Substitutions in a nanobody designed against thioredoxin

The target is thioredoxin, a small redox protein, from a bacterium of the Terrabacteria group. All structures here, and all verdicts on whether binding rises, falls or holds, are computed rather than measured.

Target sequence: MEKEISSYEEFKEEIKEGTVLVDFYAIWCGPCQMLSPIIEEIANEHPEIKVLRVNTDKVQEAAAAYNIYSIPTLLYFKDGNLVDQSVGYRPKNSILAFLKIK

Starting nanobody (VHH): QVQLQESGGGLVQPGGSLRLSCAASGSTSSIFLMGWYRQAPGKQREQVATISSGGSTNYADSVKGRFTISRDNAKNTVYLQMNSLKPEDTAVYYCNAKAEYSPYAYAASWGQGTQVTVSS

This is the structural model for those sequences.
């Protein structure tokens, strides 16, 4: 399931291991709201992926650390390494391709 | 991207007034909301006042009746008139702009901040 990140320290701990998808968002952001149910679907269908949600207004240090200037932004980590990032809303099939899922 | 420049901060006695200005430049046509936030030492940044491109305003309860946000659309500038200032208003004040660059991506821009100190 998805996990809401409450601090930069928690963020750093959660990205250290495994396959991690991070959704940087804000409540006032329309395209973030459209993306949220798609990310939830992916999290439910792929329990092997750790899905993190980061509210950029609440966890500003995490957004700054990864130069998150536009939202939504997805970051894809594998065993602590940033593999790829994606800026903006995209449909589910595009996100699955971003995550390398057939 | 939008660049924001704050001015108008300073040292003022309790009960005094200050007027902050924030000039926006760059890709300003996409801005739908501007506002002021503040951060005191050891505290989280909090919203003070916002104004939409259509003129709708919102205020934190702690500043209602004392602070007024306004905008000059021709200059892409927002102002914060701060009256009846109290020591608890002491903070770095940051200007913020929220922009819709496309149906698929939004952004927020922040100024560098201006110090407001309310002390005798």
């Amino acid at each position: 399931m998805e996990k809401e990140i409450s601090s930069y320290e928690e963020f750093k701990e959660e990205i250290k291991e495994g396959t991690v998808l991070v959704d940087f968002y804000a409540i006032w952001c329309g395209p973030c709201q459209m993306l949220s149910p798609i990310i939830e679907e992916i999290a439910n269908e792929h329990p092997e992926i750790k899905v993190l949600r980061v509210n950029t207004d609440k966890v500003q240090e995490a957004a700054a650390a990864y130069n998150i200037y536009s939202i939504p932004t997805l970051l894809y980590f594998k065993d602590g390494n940033l593999v790829d990032q994606s800026v903006g809303y995209r449909p589910k099939n595009s996100i699955l391709a971003f995550l390398k899922i057939k | 991207q939008v660049q924001l420049q704050e001015s108008g901060g300073g040292l003022v006695q309790p009960g005094g007034s200050l007027r902050l200005s924030c000039a926006a430049s760059g890709s300003t046509s996409s801005i739908f909301l501007m506002g002021w936030y503040r951060q005191a030492p050891g505290k989280q940044r909090e919203q003070v006042a916002t104004i939409s491109s259509g003129g709708s305003t919102n205020y934190a309860d702690s500043v209602k009746g004392r602070f007024t946000i306004s905008r000059d659309n021709a200059k892409n500038t927002v102002y914060l008139q701060m009256n009846s200032l109290k020591p608890e208003d002491t903070a770095v004040y940051y200007c913020n702009a929220k922009a819709e660059y496309s149906p698929y991506a939004y952004a927020a821009s922040w100024g560098q901040g201006t110090q407001v100190t309310v002390s005798s």

The starting design sits on the target mainly through its third binding loop, CDR3. Numbering is sequential along each chain and follows no antibody scheme. Binder Phe32, in CDR1, joins Lys98, Tyr106 and Ala108 of CDR3 around target Trp28. Binder Tyr106 also meets target Cys29 and Pro31 and forms a backbone-to-backbone hydrogen bond with target Ile71. Binder Tyr104 rests against target Tyr89, and their backbones are likewise bonded.

1. Should Tyr104Phe be made in CDR3, predicted recognition of the target stays about the same. Phenylalanine keeps both the contact and the backbone hydrogen bond with target Tyr89, so the tyrosine hydroxyl appears dispensable. The starting design remains the best design so far.

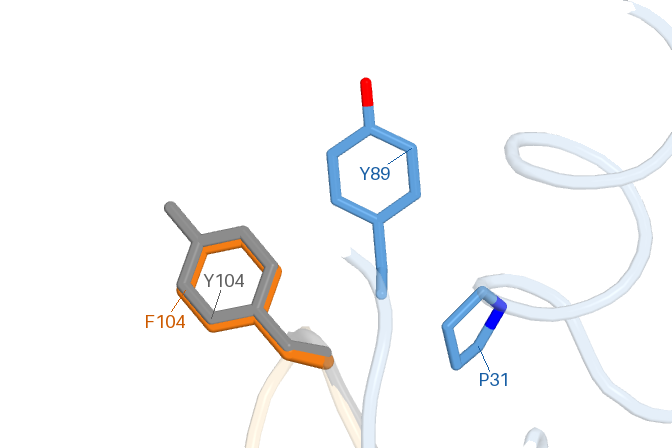
Tyr104Phe beside target Pro31 and Tyr89, with the old side chain gray, the new one orange and target residues blue. In every panel, a dashed line is a polar contact in that particular model; the discussion ignores those that don't recur across predictions.

2. For the Lys98Arg variant, we'd expect stronger binding than for the starting design. Both side chains lie against target Trp28, and binder Gln1, in the framework, gains contact with target Tyr69. Arginine keeps the positive charge but spreads it over a flat guanidinium group, which may suit the tryptophan ring better. Arg98 is carried forward.

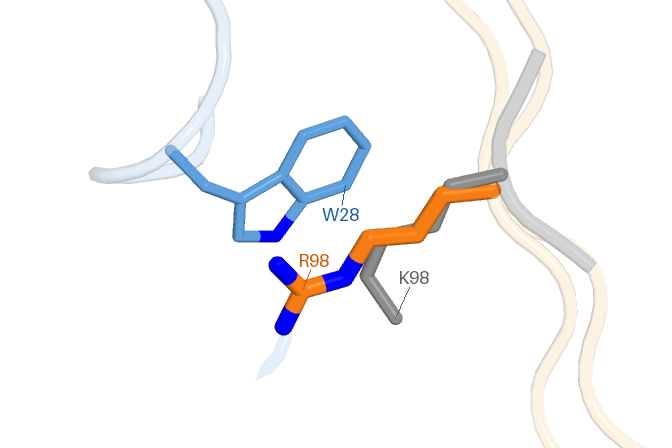
Lys98Arg beside target Trp28.

3. Per the model, binding after Arg98Met + Pro103Leu moves sharply downward from the best design so far. Beforehand, binder Arg98 leans on target Trp28, while Pro103, also in CDR3, only grazes target Pro31. The variant cannot be placed reliably, so there are no new contacts to interpret. Losing the arginine or the proline's restraint on the loop could each matter, and neither substitution is kept.

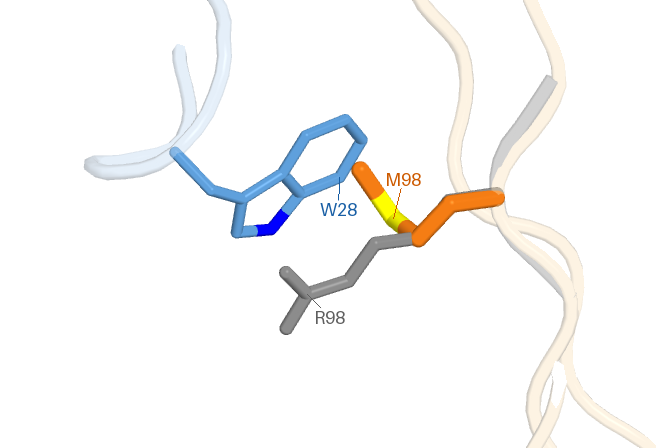
Arg98Met near target Trp28, with the variant laid onto the earlier design's pose.

4. Predicted affinity following Ala108Phe turns out much higher. Alanine reaches only target Trp28, whereas phenylalanine also meets Thr56, Ile68, Tyr69 and Ile71 and adds a backbone hydrogen bond with Tyr69. Elsewhere, binder Tyr104 gains contact with target Gly88, and binder Trp110 with target Gln60. The ring probably fills a largely nonpolar hollow that a methyl group leaves empty. Phe108 joins Arg98 in the best design so far.

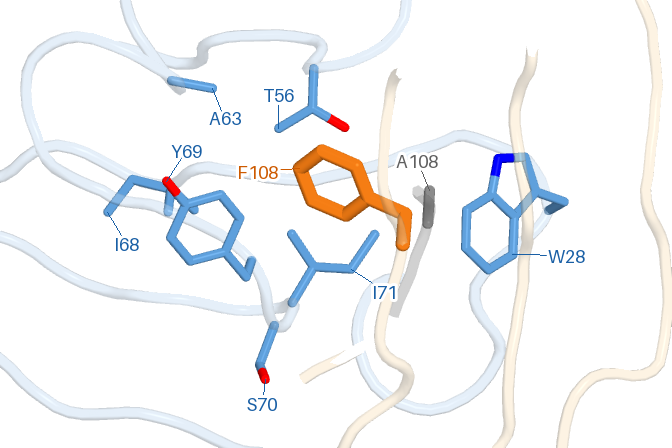
Ala108Phe among target Trp28, Thr56, Ala63, Ile68, Tyr69, Ser70 and Ile71.

5. When Phe108Arg is modeled, the complex is greatly destabilized. Arginine still touches target Trp28, Thr56 and Ile71 and keeps the backbone bond with Tyr69, but no longer nestles against Ile68 or Tyr69. It adds hydrogen bonds to target Thr56, Gln60 and the Ile68 backbone. These apparently cannot repay the cost of losing the ring and drawing a charge out of water. Phe108 stays.

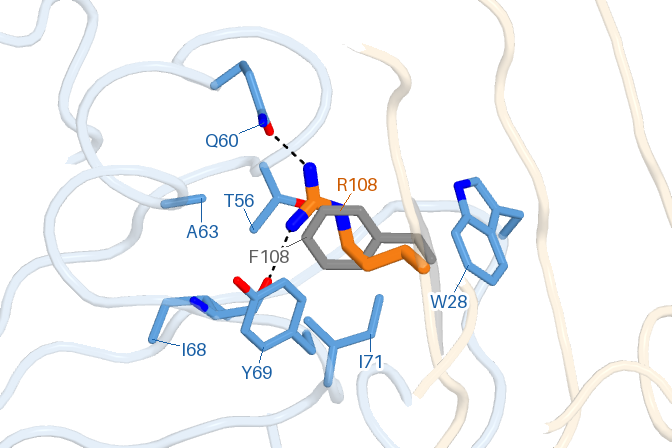
Phe108Arg among target Trp28, Thr56, Gln60, Ala63, Ile68, Tyr69 and Ile71.

6. Due to Phe108Asp, the predicted interaction is severely undermined. Aspartate retains only the contact with target Trp28 and the backbone bond with Tyr69, and it brings a negative charge close to target Asp57. The binder's contacts with target Gly88 and Gln60 also disappear. Repulsion likely compounds the loss of nonpolar contact, and the substitution is dropped.

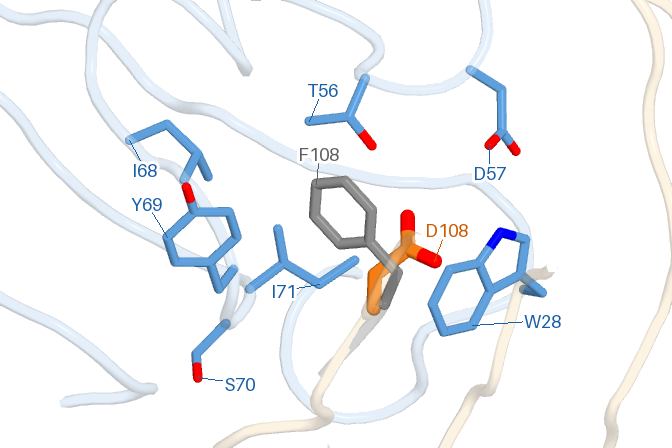
Phe108Asp among target Trp28, Thr56, Asp57, Ile68, Tyr69, Ser70 and Ile71.

7. Should Phe108Ile be made, recognition of the target is expected to deteriorate greatly. Isoleucine keeps target Trp28, Ile71 and the Tyr69 backbone bond, but gives up the close fit with Thr56, Ile68 and Tyr69. A new hydrogen bond from binder Gln44 to the backbone of target Ser6 does not compensate. Hydrophobicity alone seems insufficient without the ring's reach and shape, so Phe108 is retained.

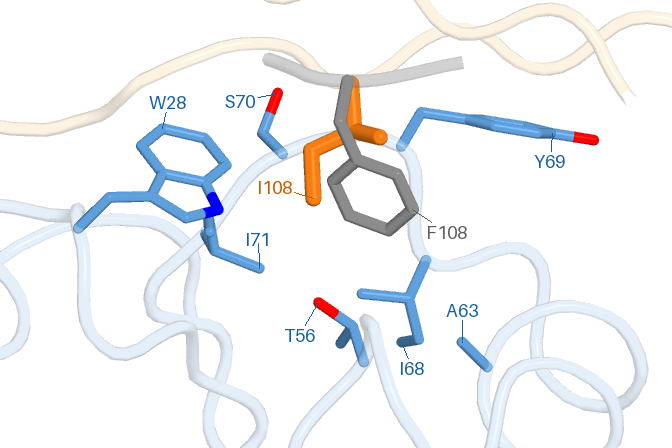
Phe108Ile among target Trp28, Thr56, Ala63, Ile68, Tyr69, Ser70 and Ile71.

8. For Arg98Ser + Tyr101Phe, both in CDR3, we'd expect far weaker binding than for the best design so far. Serine still touches target Trp28, but binder position 101 loses its steady contact with target Ser70. Binder Tyr106 parts from target Cys29, and binder Phe108 from target Ile68. In exchange, binder Leu33 meets target Trp28 and binder Tyr37 hydrogen-bonds to target Asp57. The loop may be seated less well, though the substitutions' effects cannot be separated. Neither is kept.

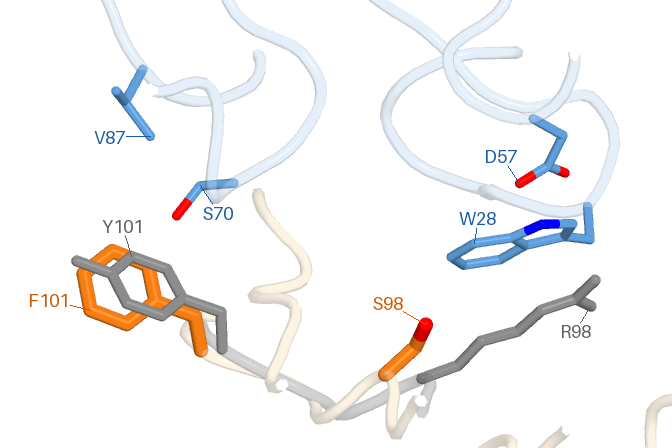
Arg98Ser + Tyr101Phe with target Trp28, Asp57, Ser70 and Val87.

9. Per the model, binding after Tyr106Ala moves neither clearly up nor down. Alanine keeps target Trp28 and the backbone bond with Ile71 while losing Cys29 and Pro31, and binder Tyr104 loses target Gly88. The large ring seems to contribute less than its contacts suggest. With no gain, the best design so far keeps Tyr106.

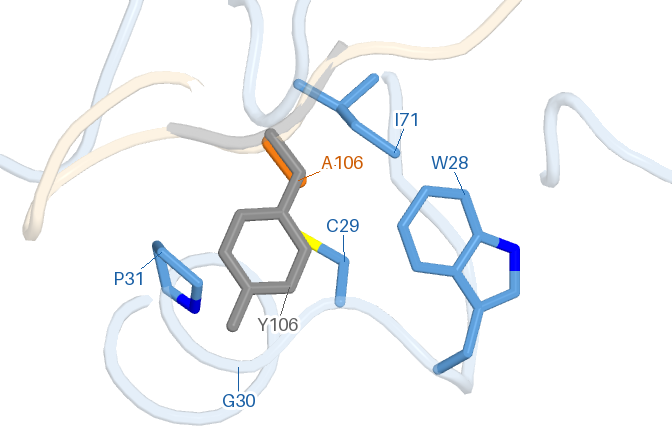
Tyr106Ala beside target Trp28, Cys29, Gly30, Pro31 and Ile71.

10. Computed affinity following Tyr104Asp turns out essentially unchanged. Aspartate preserves the contacts with target Gly88 and Tyr89, including the backbone bond with Tyr89. Since phenylalanine and aspartate are both tolerated, this position probably works mostly through its main chain. Tyr104 stays.

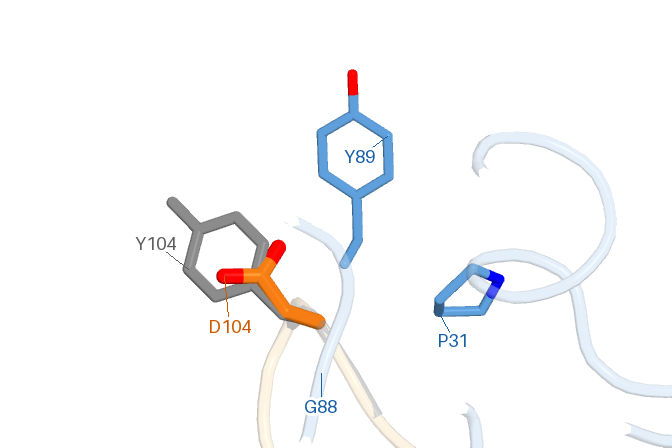
Tyr104Asp beside target Pro31, Gly88 and Tyr89.

11. When Tyr101Leu + Tyr106Glu is modeled, the complex is about as stable as before. Leucine merely brushes target Ser70, where tyrosine rests against it. Glutamate keeps target Trp28, Cys29, Pro31 and the Ile71 backbone bond. The binder's contacts with target Gly88 and Gln60 lapse, which suggests they are secondary. The pair is not carried forward.

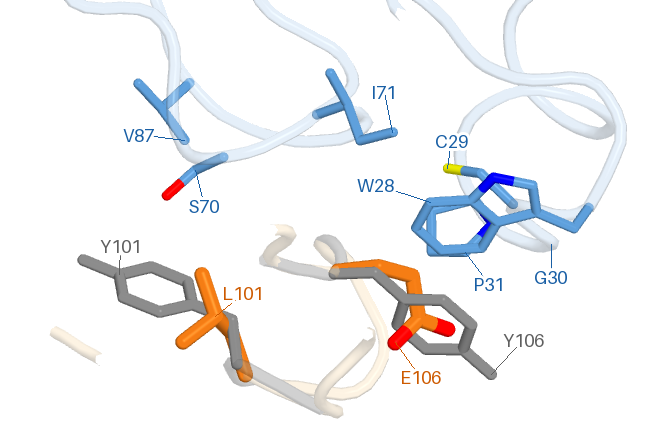
Tyr101Leu + Tyr106Glu with target Trp28, Cys29, Pro31, Ser70, Ile71 and Val87.

12. Due to Leu33Glu + Tyr106Arg, the predicted interaction is reinforced. Binder position 33, in CDR1, has no lasting contact with the target before or after. Arg106 meets target Trp28, Cys29 and Pro31 and bonds to the Ile71 backbone, just as tyrosine does. The contacts do not explain the gain, and neither substitution can be credited alone. Both enter the best design so far, alongside Arg98 and Phe108.

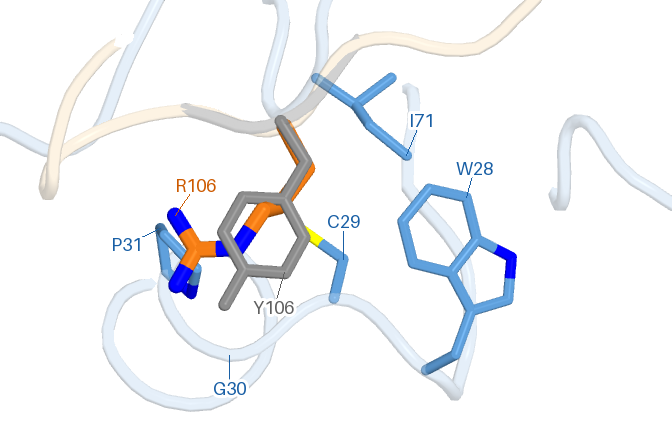
Tyr106Arg beside target Trp28, Cys29, Gly30, Pro31 and Ile71.

13. For the Arg98Lys + Arg106Ser variant, we'd expect weaker binding. In the best design so far, binder Arg98 both touches target Trp28 and forms a salt bridge with target Asp57, and lysine keeps only the Trp28 contact. Serine loses target Pro31 but holds Trp28, Cys29 and the Ile71 backbone bond. A cost at position 98 would agree with trial 2, although the serine may share responsibility. Both arginines stay.

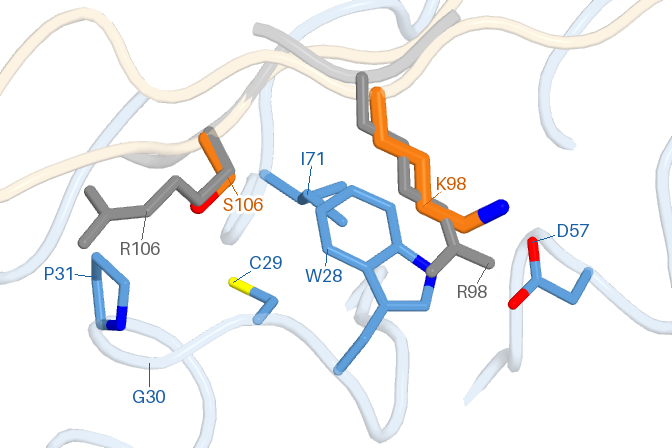
Arg98Lys + Arg106Ser with target Trp28, Cys29, Pro31, Asp57 and Ile71.

14. Per the model, binding after Pro103Phe + Phe108Leu moves downward. Binder position 103 only skims target Pro31 either way. Leucine keeps target Trp28, Thr56, Ile71 and the Tyr69 backbone bond, but no longer fits against Ile68 or Tyr69. Binder framework residues Tyr37, Gln39 and Gln44 pick up target Asp57, Glu61 and Ser6 respectively, the last two through hydrogen bonds. Poorer filling of the hollow is a plausible cause, though not isolated here, and the pair is dropped.

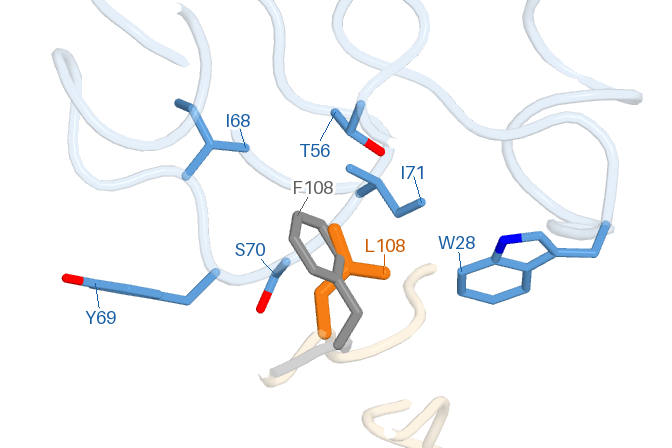
Phe108Leu among target Trp28, Thr56, Ile68, Tyr69, Ser70 and Ile71.

15. Predicted affinity following Phe108Leu alone turns out much lower. The binder shifts on the target, and of phenylalanine's contacts leucine retains only a glancing touch on target Ile71. Binder Gln1 also loses target Tyr69. This suggests the ring helps fix the binder's position, although why leucine costs less alongside Pro103Phe is unclear. Phe108 remains.

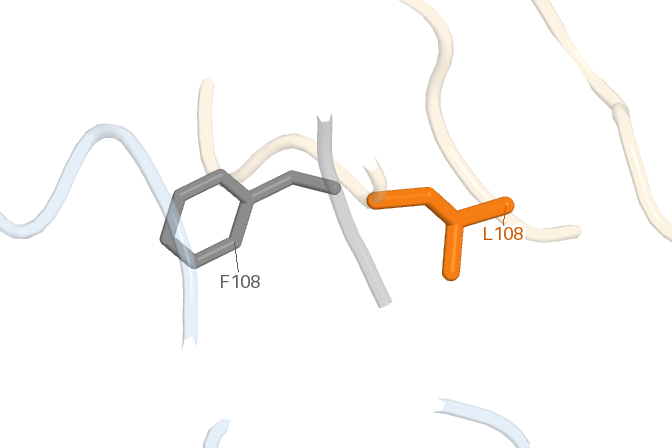
Phe108Leu with the old binder laid onto the new pose and no target residue near enough to draw.

16. When Phe108Arg is modeled again, now with binder Glu33 and Arg106 present, the complex is greatly destabilized. Phenylalanine's seat between target Trp28, Thr56, Ile68, Tyr69 and Ile71 gives way to an arrangement too uncertain to interpret. The gain from trial 12 evidently does not make the ring replaceable, and the substitution is discarded.

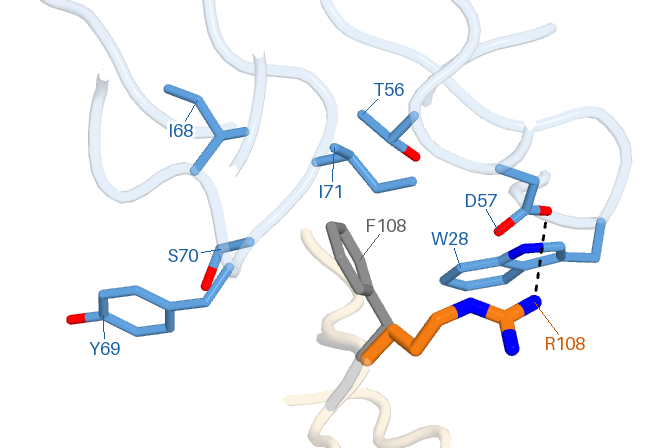
Phe108Arg with target Trp28, Thr56, Asp57, Ile68, Tyr69, Ser70 and Ile71.

17. Due to Phe108Ser, the modeled interaction is undermined. Serine retains only target Trp28 and the Tyr69 backbone bond. Binder Gln44 gains contact with target Lys58 and a hydrogen bond to the target Ser6 backbone, while binder Trp110 hydrogen-bonds to target Gln60. These may soften the loss, which is milder than with isoleucine or leucine alone, so side-chain size does not by itself order the outcomes. Phe108 is kept.

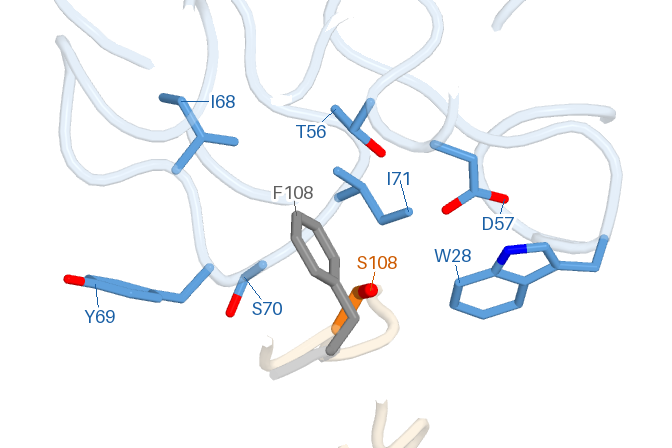
Phe108Ser among target Trp28, Thr56, Asp57, Ile68, Tyr69, Ser70 and Ile71.

The best design overall comes from trial 12 and carries Leu33Glu + Lys98Arg + Tyr106Arg + Ala108Phe. Its interface is modeled with confidence, and it is predicted to bind far better than the starting design.

Final sequence: QVQLQESGGGLVQPGGSLRLSCAASGSTSSIFEMGWYRQAPGKQREQVATISSGGSTNYADSVKGRFTISRDNAKNTVYLQMNSLKPEDTAVYYCNARAEYSPYARAFSWGQGTQVTVSS

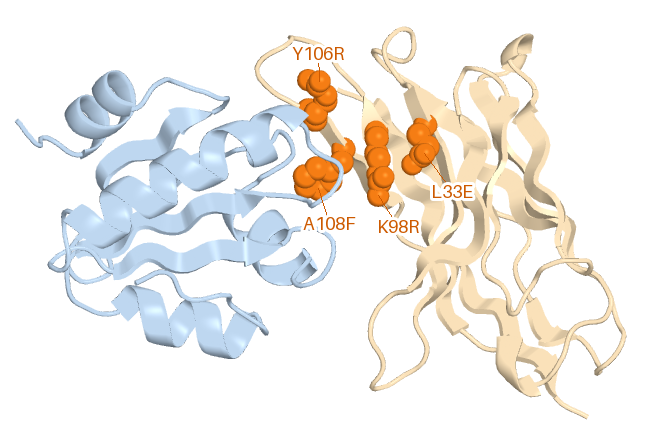
The whole final complex, with the target pale blue, the binder pale orange and the side chains that differ from the start as orange spheres.

Against this target, the predictions favor a binder that surrounds target Trp28 and makes backbone hydrogen bonds to target Tyr69, Ile71 and Tyr89. Above all, they favor phenylalanine at binder position 108, where the ring spans target Trp28, Thr56, Ile68, Tyr69 and Ile71. Next comes arginine at binder position 98, against target Trp28 and within reach of Asp57. Binder Phe32 also touches target Trp28, and framework Gln1 and Arg45 meet target Tyr69 and Gln60, but these binder positions are untested.

Binder positions 104 and 106 accept quite different side chains while their backbone bonds persist, and Arg106 is favored together with Glu33, a benefit seen only for the pair. The predictions argue against small, aliphatic or charged residues at position 108, and against every variant tried that gives up Arg98. Extra hydrogen bonds elsewhere on the interface never make up for losing either anchor.